# Designing a minibinder against a PIN domain-containing protein

The target is a PIN domain-containing protein from the TACK group.

Target sequence: MKRGEKMKKELAGNMVFDASVIVELLSATKRGKIVKEKLKSGELFAFTTELDITEALYILCRKIGFNNALTKINALKRSGYIEIFEISPLIETAALYKCSRAIALSDCFTLSLAKYLSSPALFAHKEEELLREMEKEPFDVEILFLDELV

Starting binder sequence: NGLTPEQHIEKKKKKILKVKEKDAKDAVSLLVDYTRFVVDRGGLSKEEKIKMIEKILEEFEEVVNEFSGDDLALLYKGLAEIV

A model of the two together, with the target as the first chain:
């Protein structure tokens, strides 16, 4: 148990990963390494959408080229440490978020999956658009930021 | 969900063996992809990667022993590319 108990959420349990978290993981950043160790220990179990995978792939592609990015993405997909959901059952809820909120469509699908699974959505960093929407009206899903947890 | 490291490995072994029943090359690829994910940690020396791969081969001995001939050669070729 962490010092002080009940201070903040831990990087543990079921979480829906935004593409930014997948990029941290596959780029082996300081925080990405912590995420990987938590996955390997069984403390953290990851879910994501096909759109988050697509976004992580193109972000990595711009950094390390398409073949290297695809190799890392496929290694993650086939590792068993992340579960990837098709977007079809998420459409209505994602559209509702997009209709009422000024955030990216991919984030709407991330939040839609978080609602579907009753699990937090994890983003790597506080983004201005998302924070502005959270301040305007709280979301009906828990939103966590990796850079605040580790 | 919430699997221990041992439980995750056992689940992975079963998956690889099930895939092997239909496509031995894909089963090899699955073990190589798993290994790549586990080993890929920036900053590791070649020797450190080799030790991690050796540990994975030991952990997955049951699966590795089911491969022979060209499939086993393909497995080691894929693992060598990770190093």
């Amino acid at each position: 148990m962490k010092r002080g108990e009940k201070m903040k959420k831990e990087l543990a349990g079921n979480m829906v990963f935004d593409a930014s978290v997948i990029v941290e993981l596959l780029s082996a950043t300081k925080r990405g390494k912590i995420v990987k160790e938590k996955l390997k220990s069984g403390e953290l179990f990851a879910f994501t959408t096909e759109l988050d995978i697509t976004e992580a792939l193109y972000i990595l592609c711009r950094k390390i080229g398409f073949n290297n990015a695809l190799t890392k993405i496929n290694a993650l997909k086939r590792s068993g440490y992340i579960e990837i959901f098709e977007i079809s059952p998420l459409i209505e809820t994602a559209a509702l978020y997009k209709c009422s909120r000024a955030i990216a469509l991919s984030d709407c699908f991330t939040l839609s999956l978080a609602k579907y699974l009753s699990s937090p959505a994890l983003f790597a960093h506080k983004e201005e658009e998302l924070l502005r929407e959270m301040e305007k009206e709280p979301f009906d899903v828990e939103i966590l930021f990796l850079d605040e947890l580790v | 969900n919430g699997l221990t490291p041992e439980q995750h490995i056992e689940k992975k072994k079963k998956k690889i063996l099930k895939v092997k029943e239909k496509d031995a090359k894909d089963a090899v690829s699955l073990l190589v992809d798993y290994t790549r994910f586990v080993v890929d940690r920036g900053g590791l020396s070649k020797e450190e990667k080799i030790k991690m791969i050796e540990k994975i081969l030991e952990e997955f001995e049951e699966v590795v022993n089911e491969f022979s001939g060209d499939d086993l050669a393909l497995l080691y070729k894929g693992l060598a590319e990770i190093v």

Every structure and outcome here reflects how a computational model sees the interface, and none comes from an experiment.

## The binder's second helix

What happens when the binder's Leu30 is changed to Met? The design ranks about the same, so the starting sequence remains the incumbent, the best design so far. Leu30 rests against the target's Arg78, and Met does likewise. Both are nonpolar and similar in size, so either can plausibly cover the hydrocarbon stretch of an arginine side chain.

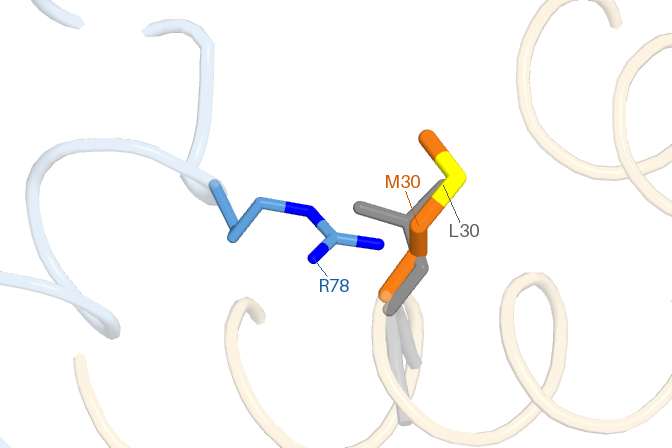
Leu30 to Met beside target Arg78, with the old side chain in gray, the new one in orange and the target in blue. In every panel, a dashed line is a polar contact in that particular model; the text goes by what most predictions agree on, which may be fewer bonds.

How does the binder fare with Asp33 to Glu? Predicted affinity decreases. Asp33 lies against the target's Ala75 and Arg78 and forms a salt bridge with the arginine, whereas the Glu variant cannot be placed reliably. Glu keeps the charge but adds a methylene group, which suggests that the exact reach of the carboxylate matters.

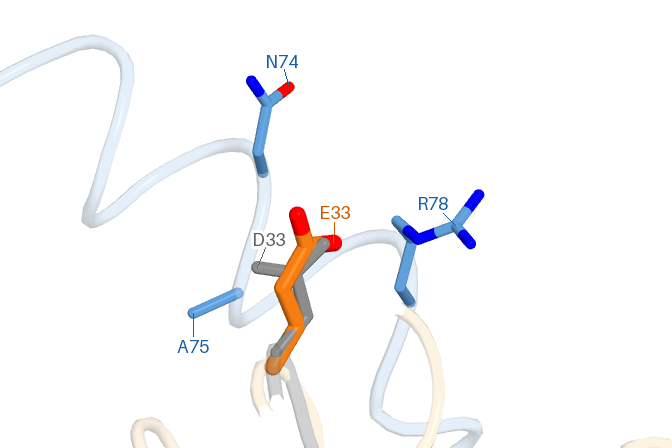
Asp33 to Glu, with target Asn74, Ala75 and Arg78.

What does Phe37 to Asp do, one turn farther along the helix? The modelled interface deteriorates sharply. The Phe ring sits among the target's Leu25, Lys36, Ala75, Leu76, Ser79 and Tyr81, and its backbone hydrogen bonds to Lys36. With Asp, no dependable binding arrangement emerges. A short, charged group probably leaves this largely nonpolar site unfilled and is costly to take out of water.

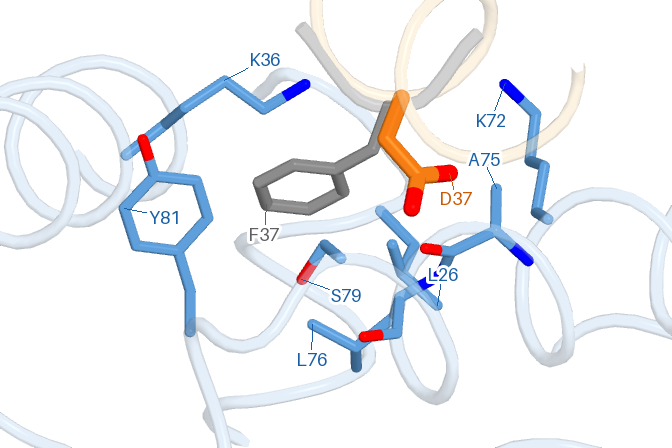
Phe37 to Asp, overlaid on the incumbent's pose, with target Leu26, Lys36, Leu76 and Tyr81 among the residues shown.

And its neighbour in the binder, with Val38 to Asp? This variant ranks far lower. Val38 only grazes the target's Lys40, yet the substitution leaves the binder's placement uncertain. So small a contact does not explain the loss. Asp is a poor helix former and may disturb the binder's own fold next to Phe37.

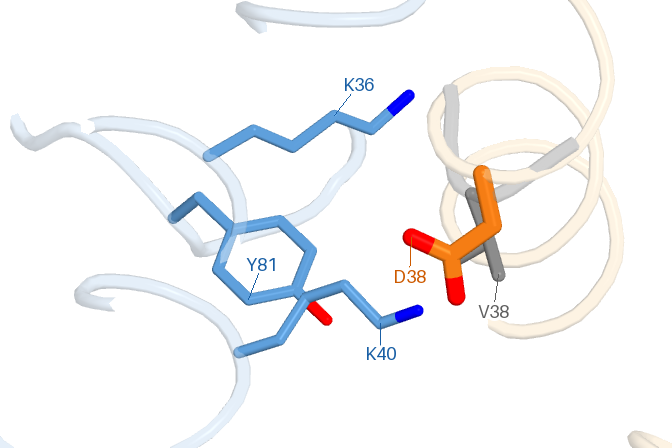
Val38 to Asp, with target Lys36, Lys40 and Tyr81.

What follows from Phe37 to Trp in the binder? The substitution is expected to reduce affinity greatly. Phe nestles among the target's Leu25, Leu76 and Tyr81, but the Trp variant finds no convincing position. Being aromatic is evidently not enough, and the fused rings may be too large or the wrong shape for the site.

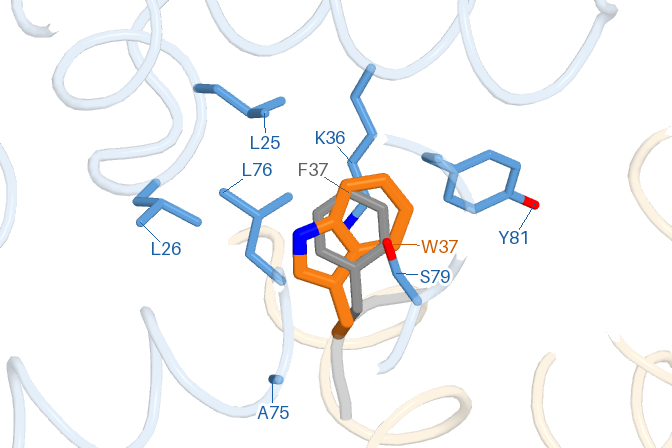
Phe37 to Trp amid target Leu25, Leu26, Lys36, Ala75, Leu76, Ser79 and Tyr81.

How does changing the binder's Asp33 to Phe play out? The design ranks lower. The salt bridge to the target's Arg78 is gone, and the binder is modelled in a different pose, with Phe33 against the target's Phe85, Leu113, Tyr116 and Leu117. These are natural partners for an aromatic ring, but attractive contacts at another site need not add up to a better design.

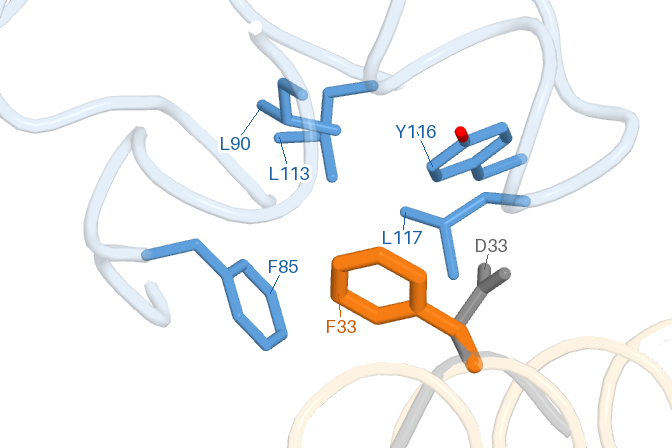
Asp33 to Phe, with the earlier binder overlaid on the new pose beside target Phe85, Leu90, Leu113, Tyr116 and Leu117.

What is the effect of Tyr34 to Leu, at the next binder position? Predicted affinity decreases steeply. Tyr34 leans on the target's Ser79 and Tyr81, and with Leu the complex is no longer well defined. Leu is hydrophobic but lacks both the flat ring and the hydroxyl, and this round cannot say which loss matters more.

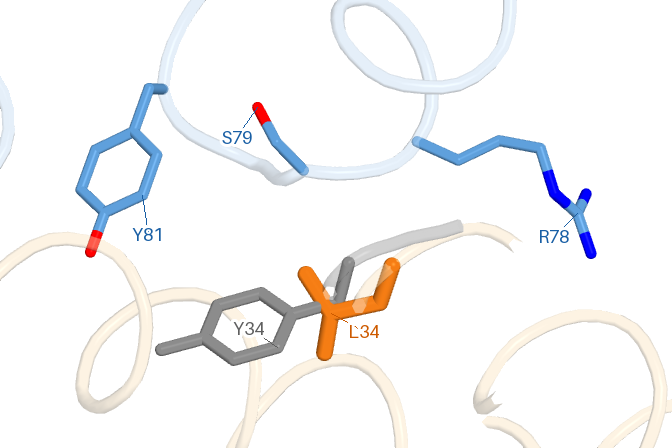
Tyr34 to Leu, superimposed on the incumbent's pose near target Arg78, Ser79 and Tyr81.

What about Ser29 to Gln, earlier in the same helix? The modelled interface deteriorates badly. Ser29 makes only a glancing contact with the target's Arg78, and the Gln variant has no trustworthy placement. The contacts offer no clear cause, though a longer side chain might crowd the arginine where it meets the binder's Asp26 and Asp33.

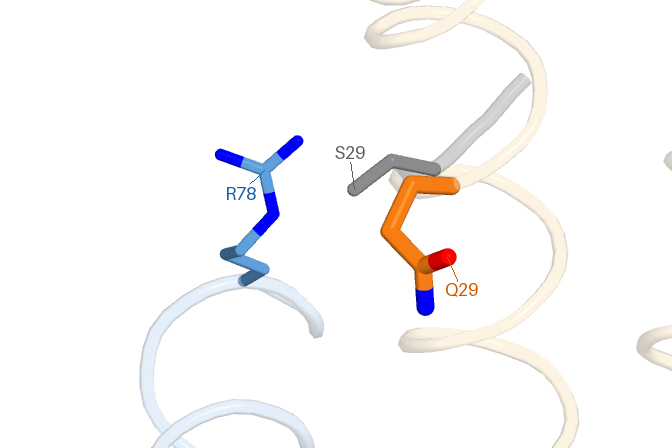
Ser29 to Gln beside target Arg78.

How does the binder respond to Phe37 to Tyr? It ranks far below the incumbent. Only a hydroxyl is added, yet the fit against the target's Leu25, Leu76 and their neighbours gives way to an uncertain pose. The site may have neither room nor a hydrogen bonding partner for that group. Together with Asp and Trp, this points to a preference for a nonpolar side chain of about Phe's size.

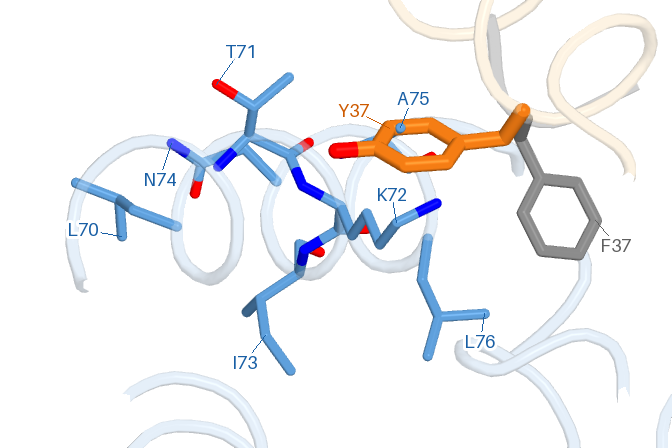
Phe37 to Tyr, overlaid on the incumbent's pose, with target residues Leu70 through Leu76.

What comes of changing the binder's Leu30 to Trp? Predicted affinity decreases by a wide margin. Leu and Met both lie against the target's Arg78, but with Trp the binder cannot be positioned with any certainty. The broad, rigid indole may not fit where those more flexible side chains do.

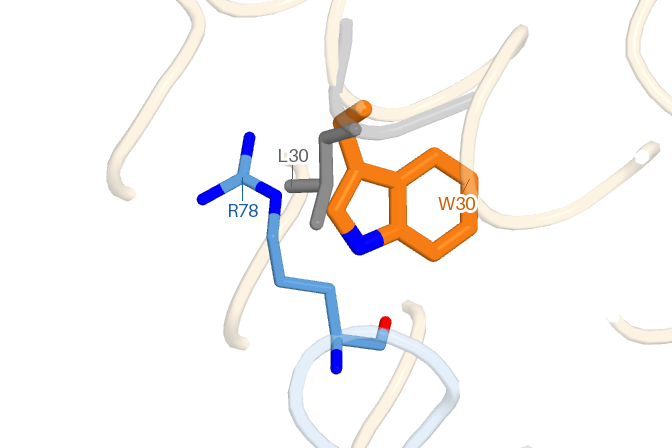
Leu30 to Trp, superimposed on the incumbent's pose next to target Arg78.

What happens with Arg36 to Leu in the binder? The modelled interface improves, and this variant becomes the incumbent. Arg36 touches the target's Thr71 and Ala75, while Leu keeps only the Ala75 contact. A compact nonpolar side chain suits alanine's methyl group, and removing a positive charge may ease repulsion from a target helix that carries Lys72 and Arg78. Here the kind of contact seems to matter more than its extent.

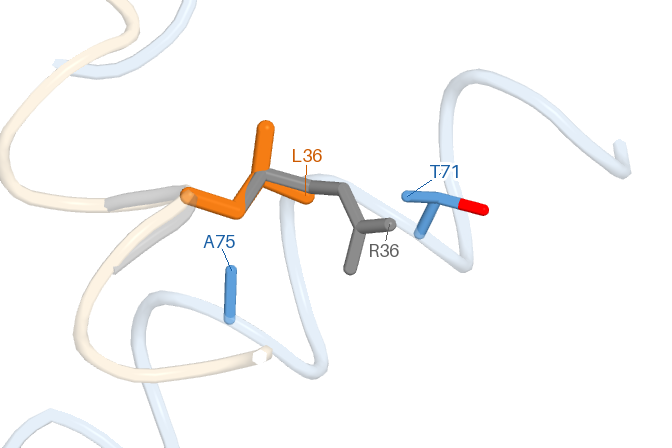
Arg36 to Leu, with target Thr71 and Ala75.

## The loop after the second helix

With Leu36 in place, what does the binder's Arg41 to Gln do? Predicted affinity increases, and the substitution is carried forward. Arg41 forms a salt bridge with the target's Glu37, whereas Gln merely brushes the target's Ala28, Lys36, Glu37 and Lys40. Elsewhere, the binder's Ser29 gains a hydrogen bond to the target's Arg78.

Exposed salt bridges often contribute little, because water competes for both charges. Losing this one may be outweighed by less repulsion from the nearby lysines, or by a small adjustment that allows the Ser29 bond.

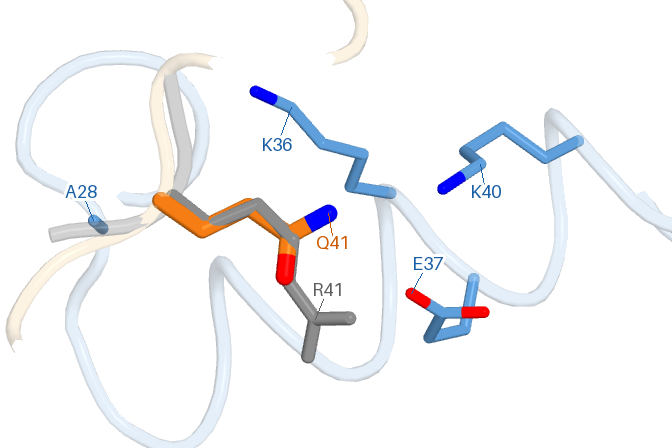
Arg41 to Gln, with target Ala28, Lys36, Glu37 and Lys40.

## The middle of the second helix

How does Tyr34 to Glu fare in a binder that now carries Leu36 and Gln41? It ranks far lower. Tyr lies against the target's Ser79 and Tyr81, while the Glu variant yields no reliable complex. A flexible, charged side chain is probably a poor stand-in for a ring on this uncharged patch.

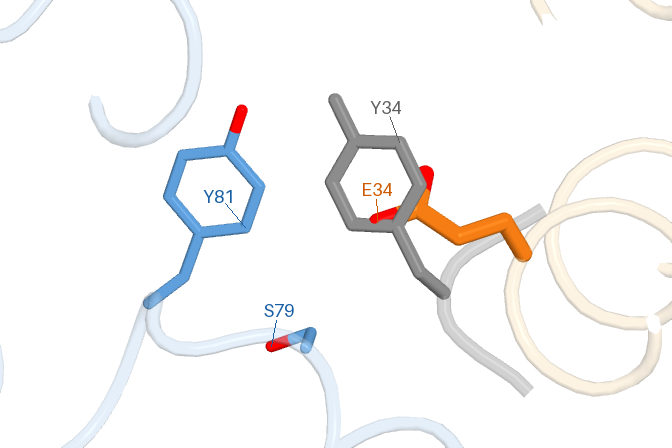
Tyr34 to Glu, overlaid on the incumbent's pose beside target Ser79 and Tyr81.

What does Tyr34 to Leu do when repeated on this incumbent? Once more, it is expected to reduce affinity greatly. The ring's contacts with the target's Ser79 and Tyr81 go, and the binder's position is left in doubt. Leu36 and Gln41 do not compensate, which strengthens the inference that position 34 needs more than hydrophobicity.

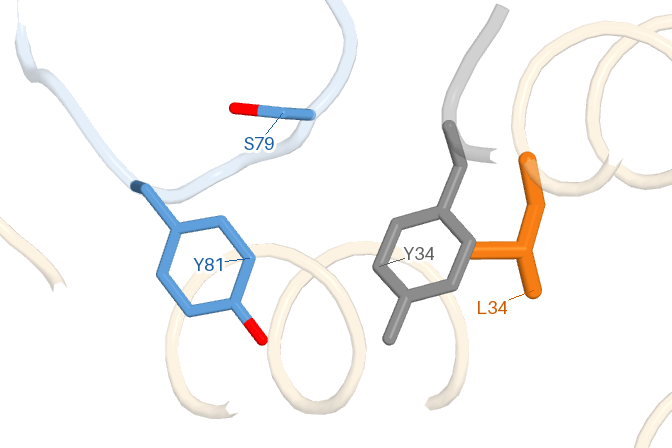
Tyr34 to Leu, superimposed on the current incumbent's pose near target Ser79 and Tyr81.

Where does Leu30 to Tyr leave the binder? Predicted affinity is essentially unchanged, and Leu stays. Tyr rests against the target's Arg78 just as Leu does. An aromatic ring is therefore tolerated here, so the trouble with Trp may be its bulk or shape, although that round used an earlier incumbent.

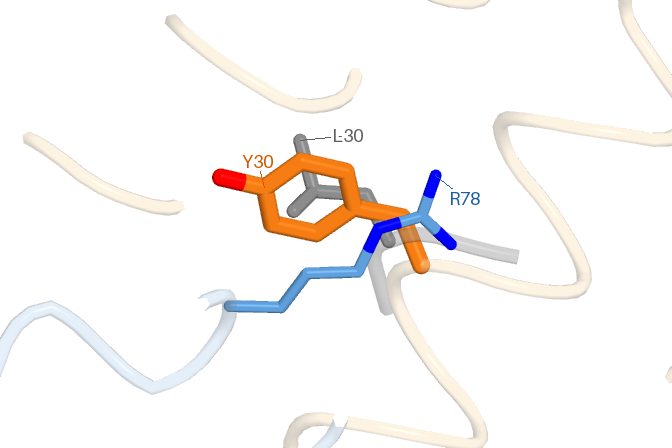
Leu30 to Tyr next to target Arg78.

What results from the binder's Asp33 to Asn? The modelled interface deteriorates. Asn stays against the target's Ala75 and Arg78 and adds a hydrogen bond to the Ala75 backbone, but it loses the salt bridge. Since Asn roughly keeps Asp's size and Glu keeps its charge, yet both rank lower, the position appears to need the two properties together.

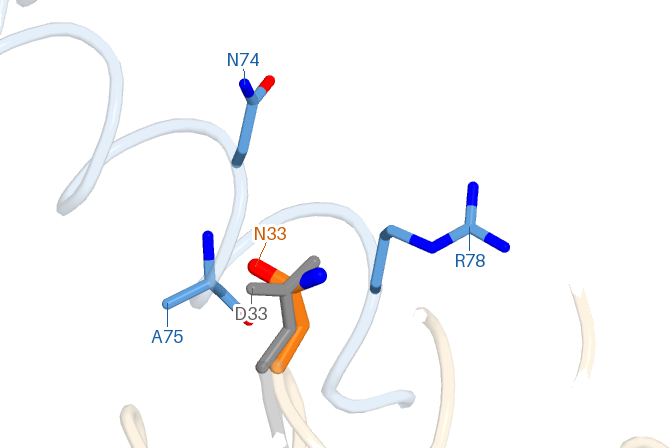
Asp33 to Asn, with target Asn74, Ala75 and Arg78.

## The binder's first helix

What does Pro5 to Val do near the start of the binder? The variant ranks lower, so Pro stays. Both residues touch the target's Ser41. Farther away, the binder's Gln41 gains a hydrogen bond to the target's Glu37, while the binder's Ser29 loses its bond to the target's Arg78. The local contact does not explain the result, but proline's rigidity may help set how the whole binder sits.

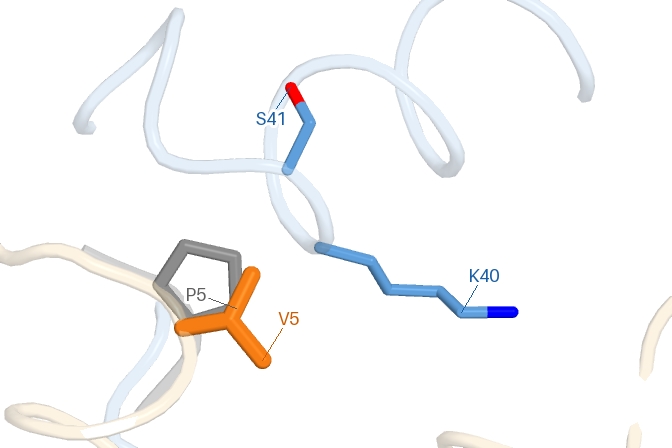
Pro5 to Val, with target Lys40 and Ser41.

And Lys12 to Met, farther along that helix? This substitution is expected to enhance affinity, and it joins the incumbent. Lys12 hydrogen bonds to the backbone of the target's Arg78, whereas Met settles against the target's Ser79. Met offers similar reach without a charge, so it may be easier to bury and avoid repulsion from the arginine.

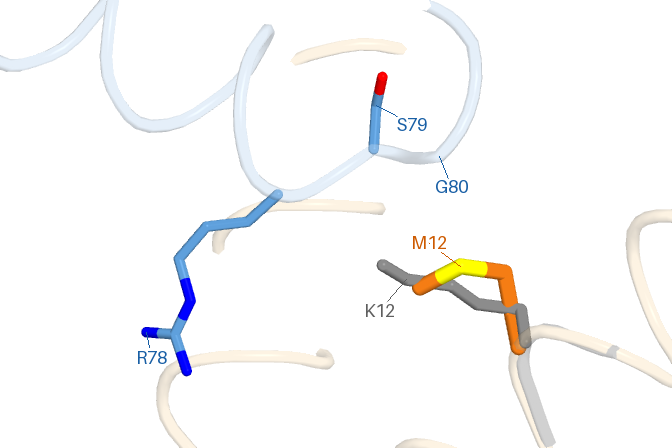
Lys12 to Met, with target Arg78, Ser79 and Gly80.

## The interface as a whole

The best design combines Lys12 to Met, Arg36 to Leu and Arg41 to Gln. It ranks far higher than the starting binder, and its interface is predicted with confidence.

Final binder sequence: NGLTPEQHIEKMKKKILKVKEKDAKDAVSLLVDYTLFVVDQGGLSKEEKIKMIEKILEEFEEVVNEFSGDDLALLYKGLAEIV

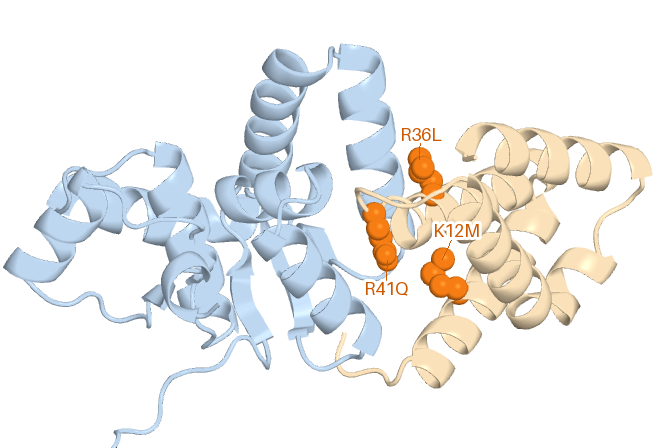
The final complex, with the target in pale blue, the binder in pale orange and the side chains that differ from the start as orange spheres.

The predictions favor a binder anchored by its second helix. Phe37 fills a site lined by the target's Leu25, Leu26, Lys36, Ala75, Leu76, Ser79 and Tyr81, and Tyr34 lies alongside it on the target's Ser79. Both rings are best kept as they are, since every replacement tried greatly decreases predicted affinity.

The other focus is the target's Arg78. The binder's Asp26 and Asp33 form salt bridges with it, Ser29 hydrogen bonds to it, and Leu30 rests against it. The favored pattern is a short acid at position 33, a small polar residue at 29, and Leu, Met or Tyr at 30.

Around these, the binder's Asp40 pairs with the target's Lys72, its His8 hydrogen bonds to the backbone of the target's Ser79, and its Asn1 touches the target's Phe45. Like Asp26, these binder residues go unvaried, so their importance is untested. At binder position 5, Pro is preferred to Val.

Each retained substitution removes a positive charge from the binder, which plausibly suits a target surface rich in Lys and Arg. The predictions thus favor nonpolar side chains at binder positions 12 and 36 and a neutral polar one at 41. They disfavor the original basic residues at those positions, Gln at 29, Trp at 30, a longer or uncharged residue at 33, Asp at 38, and the tested departures from Tyr34 and Phe37.